# Antibody mutations against a Corynebacterium helix-turn-helix protein

The target is a helix-turn-helix domain-containing protein from Corynebacterium: MSKRTKRQYSFDTKMEILRRHKAGELKSDLAKEYGLSSPALINHWVWQVNKGGPDALRPKPKGRPKGSARPAPVTEEDK

The starting antibody Fv, with heavy (HC) and light (LC) chains each numbered sequentially, is: VH: QVQLQESGPGLVAPSQSLSITCTVSGFSLTSIGVNWVRQPPGKGLEWLGMITLKGHTEYNSALKSRLSISKDNSKSQVFLKMNSLHTDDTARYYCARDGFNFFLYWGQGTTVTVSS VL: DIVLTQSPASLSASVGETVTITCRASGNIFEILAWYQQKQGKSPQLLVYYADNLADGVPSRFSGSGSGTQYSLKINSLQPDDFGSYYCQHDLDPYTFGGGTKLEIK

Here is the predicted structure of the unmutated complex.
Amino acid sequence: MSKRTKRQYSFDTKMEILRRHKAGELKSDLAKEYGLSSPALINHWVWQVNKGGPDALRPKPKGRPKGSARPAPVTEEDK
Amino acid sequence: QVQLQESGPGLVAPSQSLSITCTVSGFSLTSIGVNWVRQPPGKGLEWLGMITLKGHTEYNSALKSRLSISKDNSKSQVFLKMNSLHTDDTARYYCARDGFNFFLYWGQGTTVTVSS
Amino acid sequence: DIVLTQSPASLSASVGETVTITCRASGNIFEILAWYQQKQGKSPQLLVYYADNLADGVPSRFSGSGSGTQYSLKINSLQPDDFGSYYCQHDLDPYTFGGGTKLEIK
Repeated sequence: MSKRTKRQYSFDTKMEILRRHKAGELKSDLAKEYGLSSPALINHWVWQVNKGGPDALRPKPKGRPKGSARPAPVTEEDK
Repeated sequence: QVQLQESGPGLVAPSQSLSITCTVSGFSLTSIGVNWVRQPPGKGLEWLGMITLKGHTEYNSALKSRLSISKDNSKSQVFLKMNSLHTDDTARYYCARDGFNFFLYWGQGTTVTVSS
Repeated sequence: DIVLTQSPASLSASVGETVTITCRASGNIFEILAWYQQKQGKSPQLLVYYADNLADGVPSRFSGSGSGTQYSLKINSLQPDDFGSYYCQHDLDPYTFGGGTKLEIK
């Protein structure tokens, strides 16, 4: 449906939401604060990071083949 | 070494209140939250509620009017209170460290019997 | 609100058999699903997190799979120590558990 436009969230916003959740904030509270359609969207971002690392949350660059992205180095805080 | 241990009253009369203490070690309550789960004899697991590292609480909606969770960070203790007990509240009560979508570390549980 | 429906509720099997336990979610849970084993008289123990990641120390004969609304726990070459109950779990503030599956060794 062309009239159904999904809100896009920047990479930095998604990472901040995930950081705040890991710091102890509820997904339901974060969804409310950032105007997310559902706390399930935060679960979707958790799933994306679990499958492809933090870079999975970035917008896809034009012309970049799938699978060429490299995961960011893991830090102590990133578990 | 992460450990959680529940301490409760054992036997409580109906209509009274239940108080259970979860004492934790190996992590700080300012860094990680705690969940409460119960299991009636011969039945499944029921999530009761949680307290986050910042002190925010969330409860099972069916029990919310009777539950209160609080903590004392300096004593490494989390408290579960349940009011207006029924015999159906007889269960083993567990605390578990929050793992952000799952529970890796559980206490051994404490049995509470609600009986006249 | 997400409801998790486990099946079967109980299962009998012989040592050496392969068994599969299922968990159906009432909506898409994006593989945010954990499996627990509980032996008689003991606390639950995490087996699988994020649908298919084995927790440390869990034997490789256990495996999780699934996506969307349908998830499974598979136990290859069933051992006597696998006797007990199995629970699936999802977290969408609140946490919720499936009804459980009791596995009895024939």

Nothing here is measured: every structure and outcome is a computer prediction.

## HC Thr52Tyr, LC Asp93Glu

HC Thr52, in CDR-H2, hydrogen-bonds to the target's Gly24 backbone and rests against Leu26. LC Asp93, in CDR-L3, contacts target Lys27 and hydrogen-bonds to its backbone and Ser28's. Can this variant out-bind the starting design, our first reference?

No, it is predicted to fall far short. It has no reliable placement, but longer side chains may fit these close backbone contacts poorly.

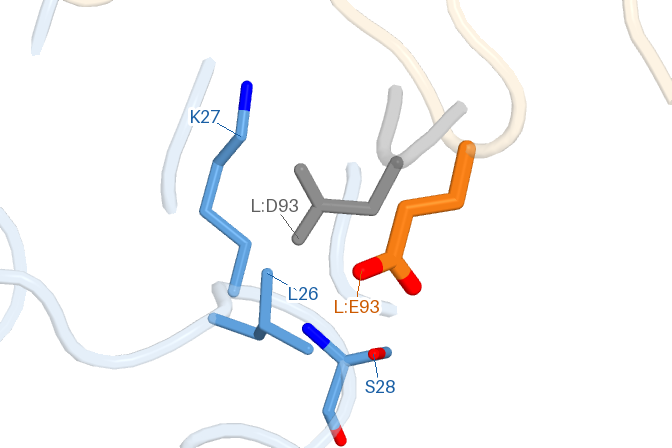
LC Asp93Glu on the reference pose near target Leu26, Lys27 and Ser28, with the old side chain gray, the new orange and the target blue. These views use one predicted model apiece and draw its polar contacts as dashes; only those that persist from model to model count as bonds in the text.

## HC Lys54Tyr, LC Phe30Gln, LC His90Leu

LC Phe30, in CDR-L1, leans on target His44. HC Lys54 grazes target Ala23 and Glu25, and LC His90 grazes Asn43. True or false: these mutations weaken binding.

True, predicted binding is weaker. The pose is uncertain, though losing a ring beside His44 or a positive charge near Glu25 could contribute.

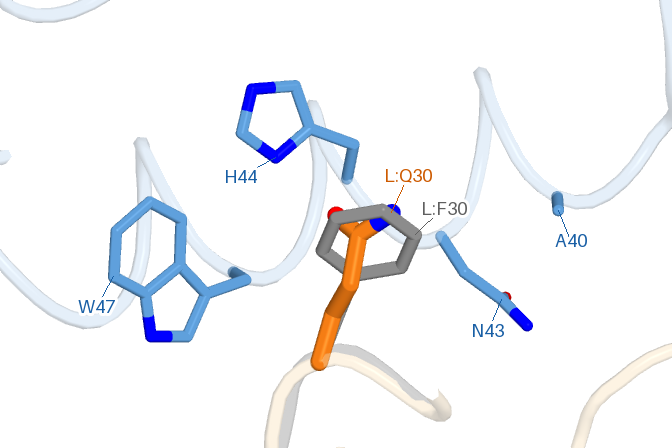
LC Phe30Gln on the reference pose near target Asn43, His44 and Trp47.

## HC Leu53Ala, LC Glu31Asp, LC Leu92Phe

HC Leu53 covers target Ala23 and Gly24, and LC Leu92 meets Pro39 and Ala40. LC Glu31 lies against target Trp47, hydrogen-bonds to it and salt-bridges Lys51. Is this variant going to bind worse?

Yes, worse in the prediction, with no dependable pose. Alanine offers less surface, and aspartate may not reach both of glutamate's partners.

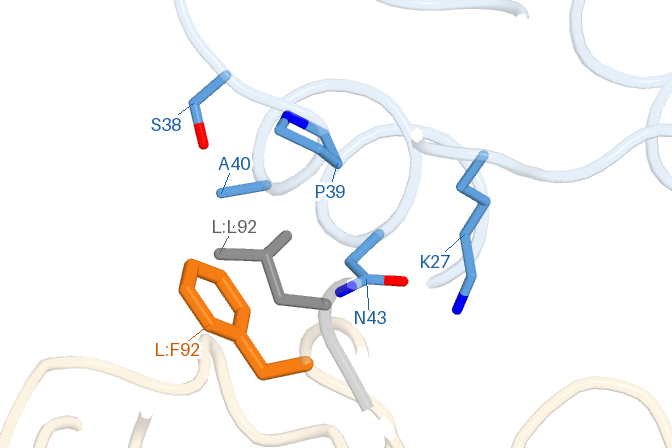
LC Leu92Phe near target Pro39, Ala40 and Asn43.

## HC Phe100Trp, HC Asn101Leu, LC Leu92Tyr

In CDR-H3, HC Phe100 rests on target His21 and Lys22, while HC Asn101 brushes Lys27, Asn43 and Val46. LC Leu92 meets target Pro39 and Ala40. Can this variant out-bind the reference?

No, its computed binding falls far short. No clear pose emerges; three bulkier residues may crowd the interface.

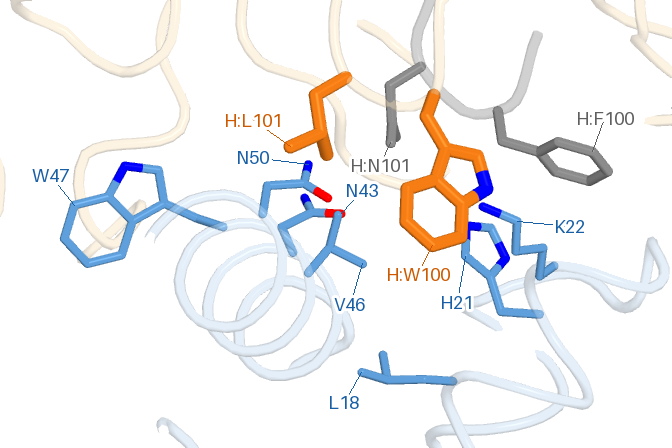
HC Phe100Trp and Asn101Leu near target His21, Lys22, Asn43 and Val46.

## HC Phe100Tyr, LC Ile32Phe

HC Phe100 contacts target His21 and Lys22, and LC Ile32 sits against the helix at Asn43 and Val46. True or false: this pair makes a weaker binder.

True, a much weaker one is predicted. Its placement is unresolved, but the added hydroxyl or the new ring may lack room.

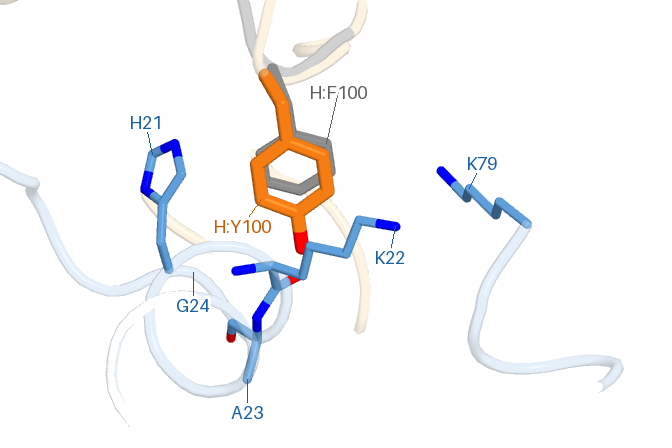
HC Phe100Tyr on the reference pose near target His21 and Lys22.

## HC Met50Trp, LC Phe30Gln

HC Met50 only skims target Leu26, and LC Phe30 leans on His44. Is this variant going to bind worse?

Yes, far worse by prediction, without a trustworthy pose. Both variants containing LC Gln30 lose, hinting that a polar group is unwelcome there, though neither isolates it.

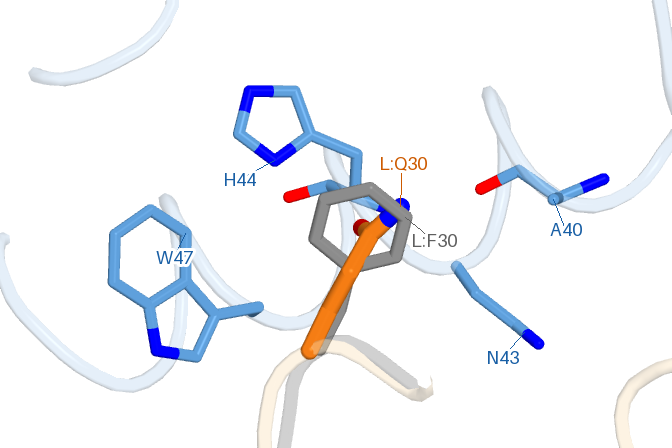
LC Phe30Gln on the reference pose near target Ala40, His44 and Trp47.

## HC Phe100Trp, LC Glu31Trp, LC Asp93Ile

HC Phe100 touches target His21 and Lys22. LC Glu31 engages target Trp47 and Lys51, and LC Asp93 bonds to the Lys27 and Ser28 backbone. Can this variant out-bind the reference?

No, it is expected to fall far short. The pose is uncertain, but removing two carboxylates probably forfeits their hydrogen bonds and the Lys51 pairing.

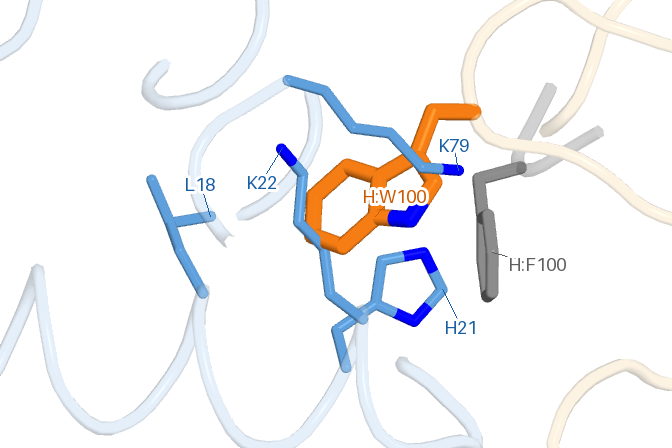
HC Phe100Trp on the reference pose near target Leu18, His21 and Lys22.

## HC Met50Tyr, LC Ile32Met

HC Met50 lightly touches target Leu26, while LC Ile32 nestles against Asn43 and Val46. True or false: these mutations weaken binding.

True, modelled binding is much weaker, and the antibody has no convincing placement. A ring may be too bulky at HC 50, or methionine may match the helix less well than branched isoleucine.

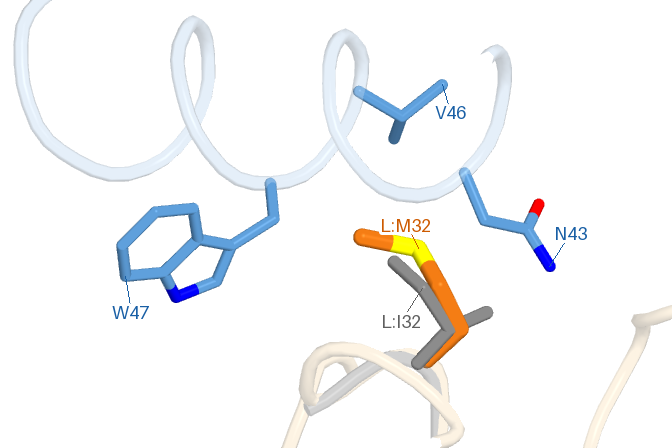
LC Ile32Met on the reference pose near target Asn43, Val46 and Trp47.

## LC Phe30Ile, LC Asn53Thr

LC Phe30 leans on target His44, and LC Asn53, in CDR-L2, grazes Asn50. Is this variant going to bind worse?

Yes, the prediction is far worse. No reliable contacts explain it, though both new residues branch close to the backbone and may sit awkwardly.

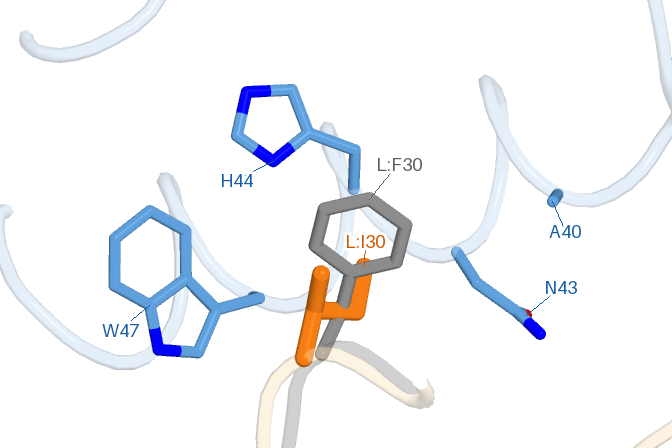
LC Phe30Ile on the reference pose near target Asn43, His44 and Trp47.

## HC Phe100Asp, LC Asp93Met

HC Phe100 rests on target His21 and Lys22, and LC Asp93 holds the Lys27 and Ser28 backbone. Can this variant out-bind the reference?

No, it falls far short in the model, with no settled pose. An acid near Lys22 probably cannot make up for lost nonpolar contact, and methionine is a poor hydrogen-bond partner.

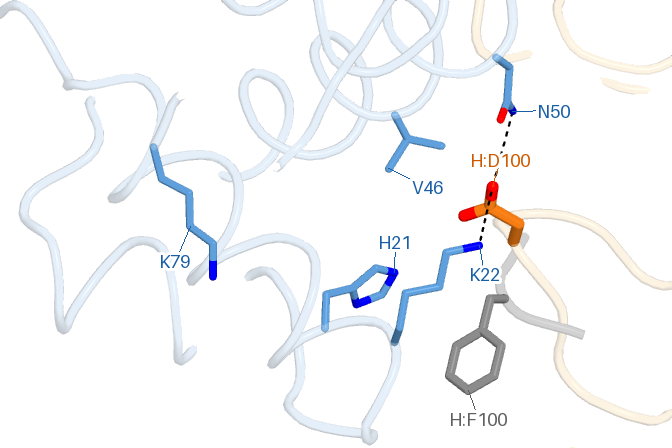
HC Phe100Asp near target His21 and Lys22.

## HC Ile32Asn, HC His56Ser, LC Asn53Arg

HC Ile32, in CDR-H1, has no lasting target contact. HC His56 brushes target Asp29, and LC Asn53 brushes Asn50. True or false: this trio makes a weaker binder.

False, it is predicted to be stronger, and all three mutations enter the reference. LC Arg53 lies against target Asn50 and hydrogen-bonds to its backbone. HC Ser56 skims Leu26 and Asp29, while HC Asn32 still makes no steady contact. LC Phe30 gains contact with target Asn43, but LC Asp52 loses its salt bridge to Lys51. Arginine's reach is a plausible cause, although it is not tested alone.

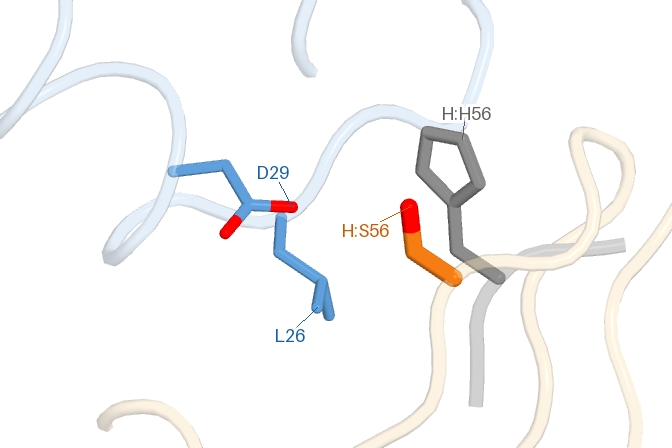
HC His56Ser near target Leu26 and Asp29.

## HC Thr52Ser, HC Asn101Gly

In the new reference, HC Thr52 rests against target Leu26, and HC Asn101 grazes His21 and Lys27. Is this variant going to bind worse?

No, better by prediction, so it becomes the reference. HC Ser52 keeps the Leu26 contact, and HC Gly101 has no steady partner. HC Leu53 gains contact with target Glu25 and HC Glu58 hydrogen-bonds to Ser28, while LC Asp91 loses backbone hydrogen bonds to Lys27 and Asn43. Smaller residues may let CDR-H2 settle closer, consistent with the earlier losses involving larger ones at both positions.

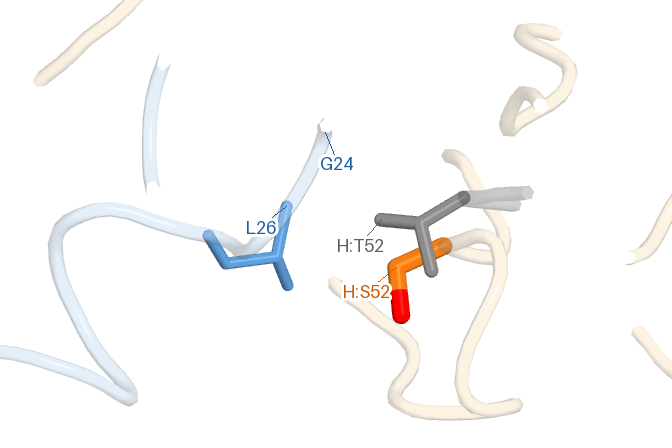
HC Thr52Ser near target Gly24 and Leu26.

## HC Phe100Met, LC Phe30Leu

HC Phe100 now rests on target Lys22, and LC Phe30 spans Asn43, His44 and Trp47. Can this variant out-bind the reference?

No, it roughly ties in predicted binding, and the reference stays. Both new residues keep those partners, but the pose shifts. LC Glu31 loses its hold on target Trp47, and LC Leu92 trades Pro39 for Asn43. Flexible nonpolar side chains apparently can stand in for these rings.

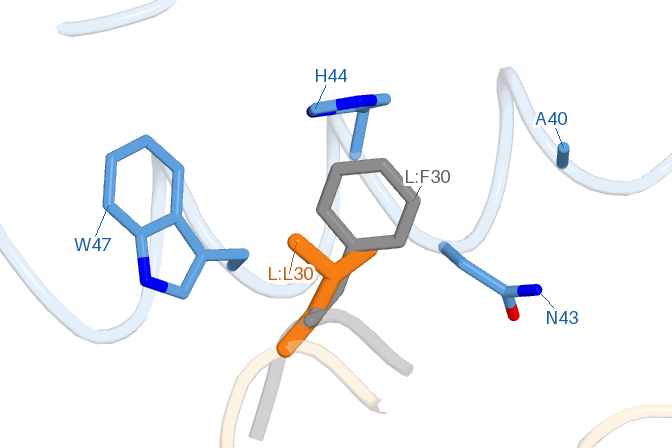
LC Phe30Leu near target Asn43, His44 and Trp47.

## HC Leu53Phe, LC Phe30Trp

HC Leu53 covers target Gly24 and Glu25, and LC Phe30 spans Asn43, His44 and Trp47. True or false: this pair weakens binding.

False, computed binding is stronger, and both mutations join the reference. Each new residue keeps the same partners, and HC Ser56 now lies firmly against target Leu26. Broader rings may cover these patches more fully, though their separate contributions are unknown.

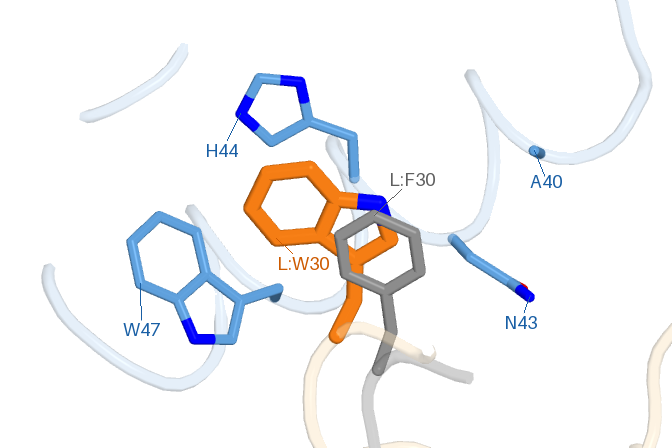
LC Phe30Trp near target Asn43, His44 and Trp47.

## HC Phe100Tyr, LC Trp30Asp

HC Phe100 contacts target Lys22, and LC Trp30 covers Asn43, His44 and Trp47. Is this variant going to bind worse?

Yes, it is predicted to be far worse, and the reference stands. The pose is unreliable, but a small acid probably cannot replace a broad ring, and both variants with HC Tyr100 fare badly.

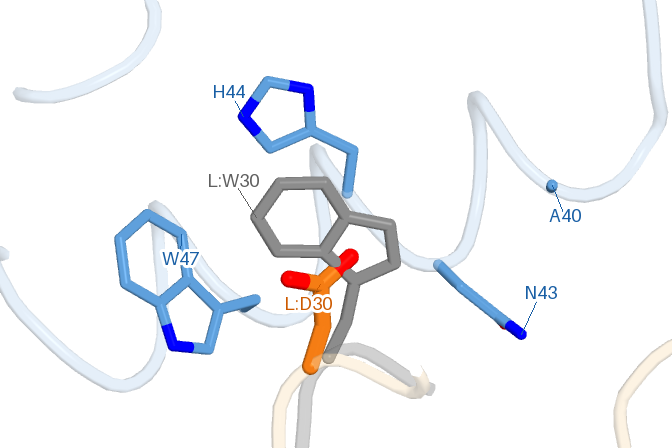
LC Trp30Asp on the reference pose near target Asn43, His44 and Trp47.

## What this target wants from a binder

The best design carries HC Ile32Asn, Thr52Ser, Leu53Phe, His56Ser and Asn101Gly, with LC Phe30Trp and Asn53Arg. Its predicted binding is far better than the starting design's, with moderate confidence in the interface.

Its sequence is: VH: QVQLQESGPGLVAPSQSLSITCTVSGFSLTSNGVNWVRQPPGKGLEWLGMISFKGSTEYNSALKSRLSISKDNSKSQVFLKMNSLHTDDTARYYCARDGFGFFLYWGQGTTVTVSS VL: DIVLTQSPASLSASVGETVTITCRASGNIWEILAWYQQKQGKSPQLLVYYADRLADGVPSRFSGSGSGTQYSLKINSLQPDDFGSYYCQHDLDPYTFGGGTKLEIK

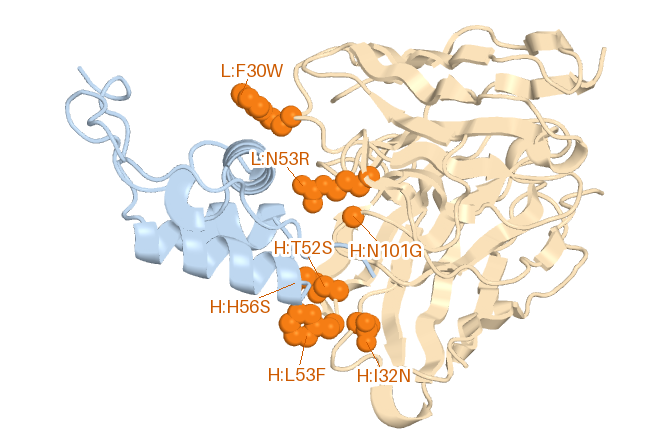
The final complex, with the target pale blue, the binder pale orange and the mutated side chains as orange spheres.

Along the target helix from Asn43 to Lys51, the predictions favor a broad aromatic at LC 30, supported by LC Ile32 and Tyr50. LC Glu31 supplies an acid long enough for both Trp47 and Lys51, and LC Arg53 reaches the Asn50 backbone. Nearby, LC Asp91 pairs with target Lys27, and LC Leu92 covers Pro39 and Ala40.

Around the target's Gly24–Leu26 loop, they favor a ring at HC 53 and small serines at HC 52 and 56, with HC Met50 against Leu26. HC Lys54 salt-bridges target Glu25, despite lying near the like-charged Arg20, while HC Ser56 and Glu58 hydrogen-bond to Asp29 and Ser28, respectively. CDR-H3 does best with nonpolar HC Phe100 against target Lys22, followed by glycine.

They disfavor polar residues or isoleucine at LC 30; tryptophan, tyrosine or aspartate at HC 100; added bulk at HC 50, 52 or 101; and replacing LC Glu31, Ile32, Leu92 or Asp93. Because every variant combines mutations, each single-position preference remains an inference.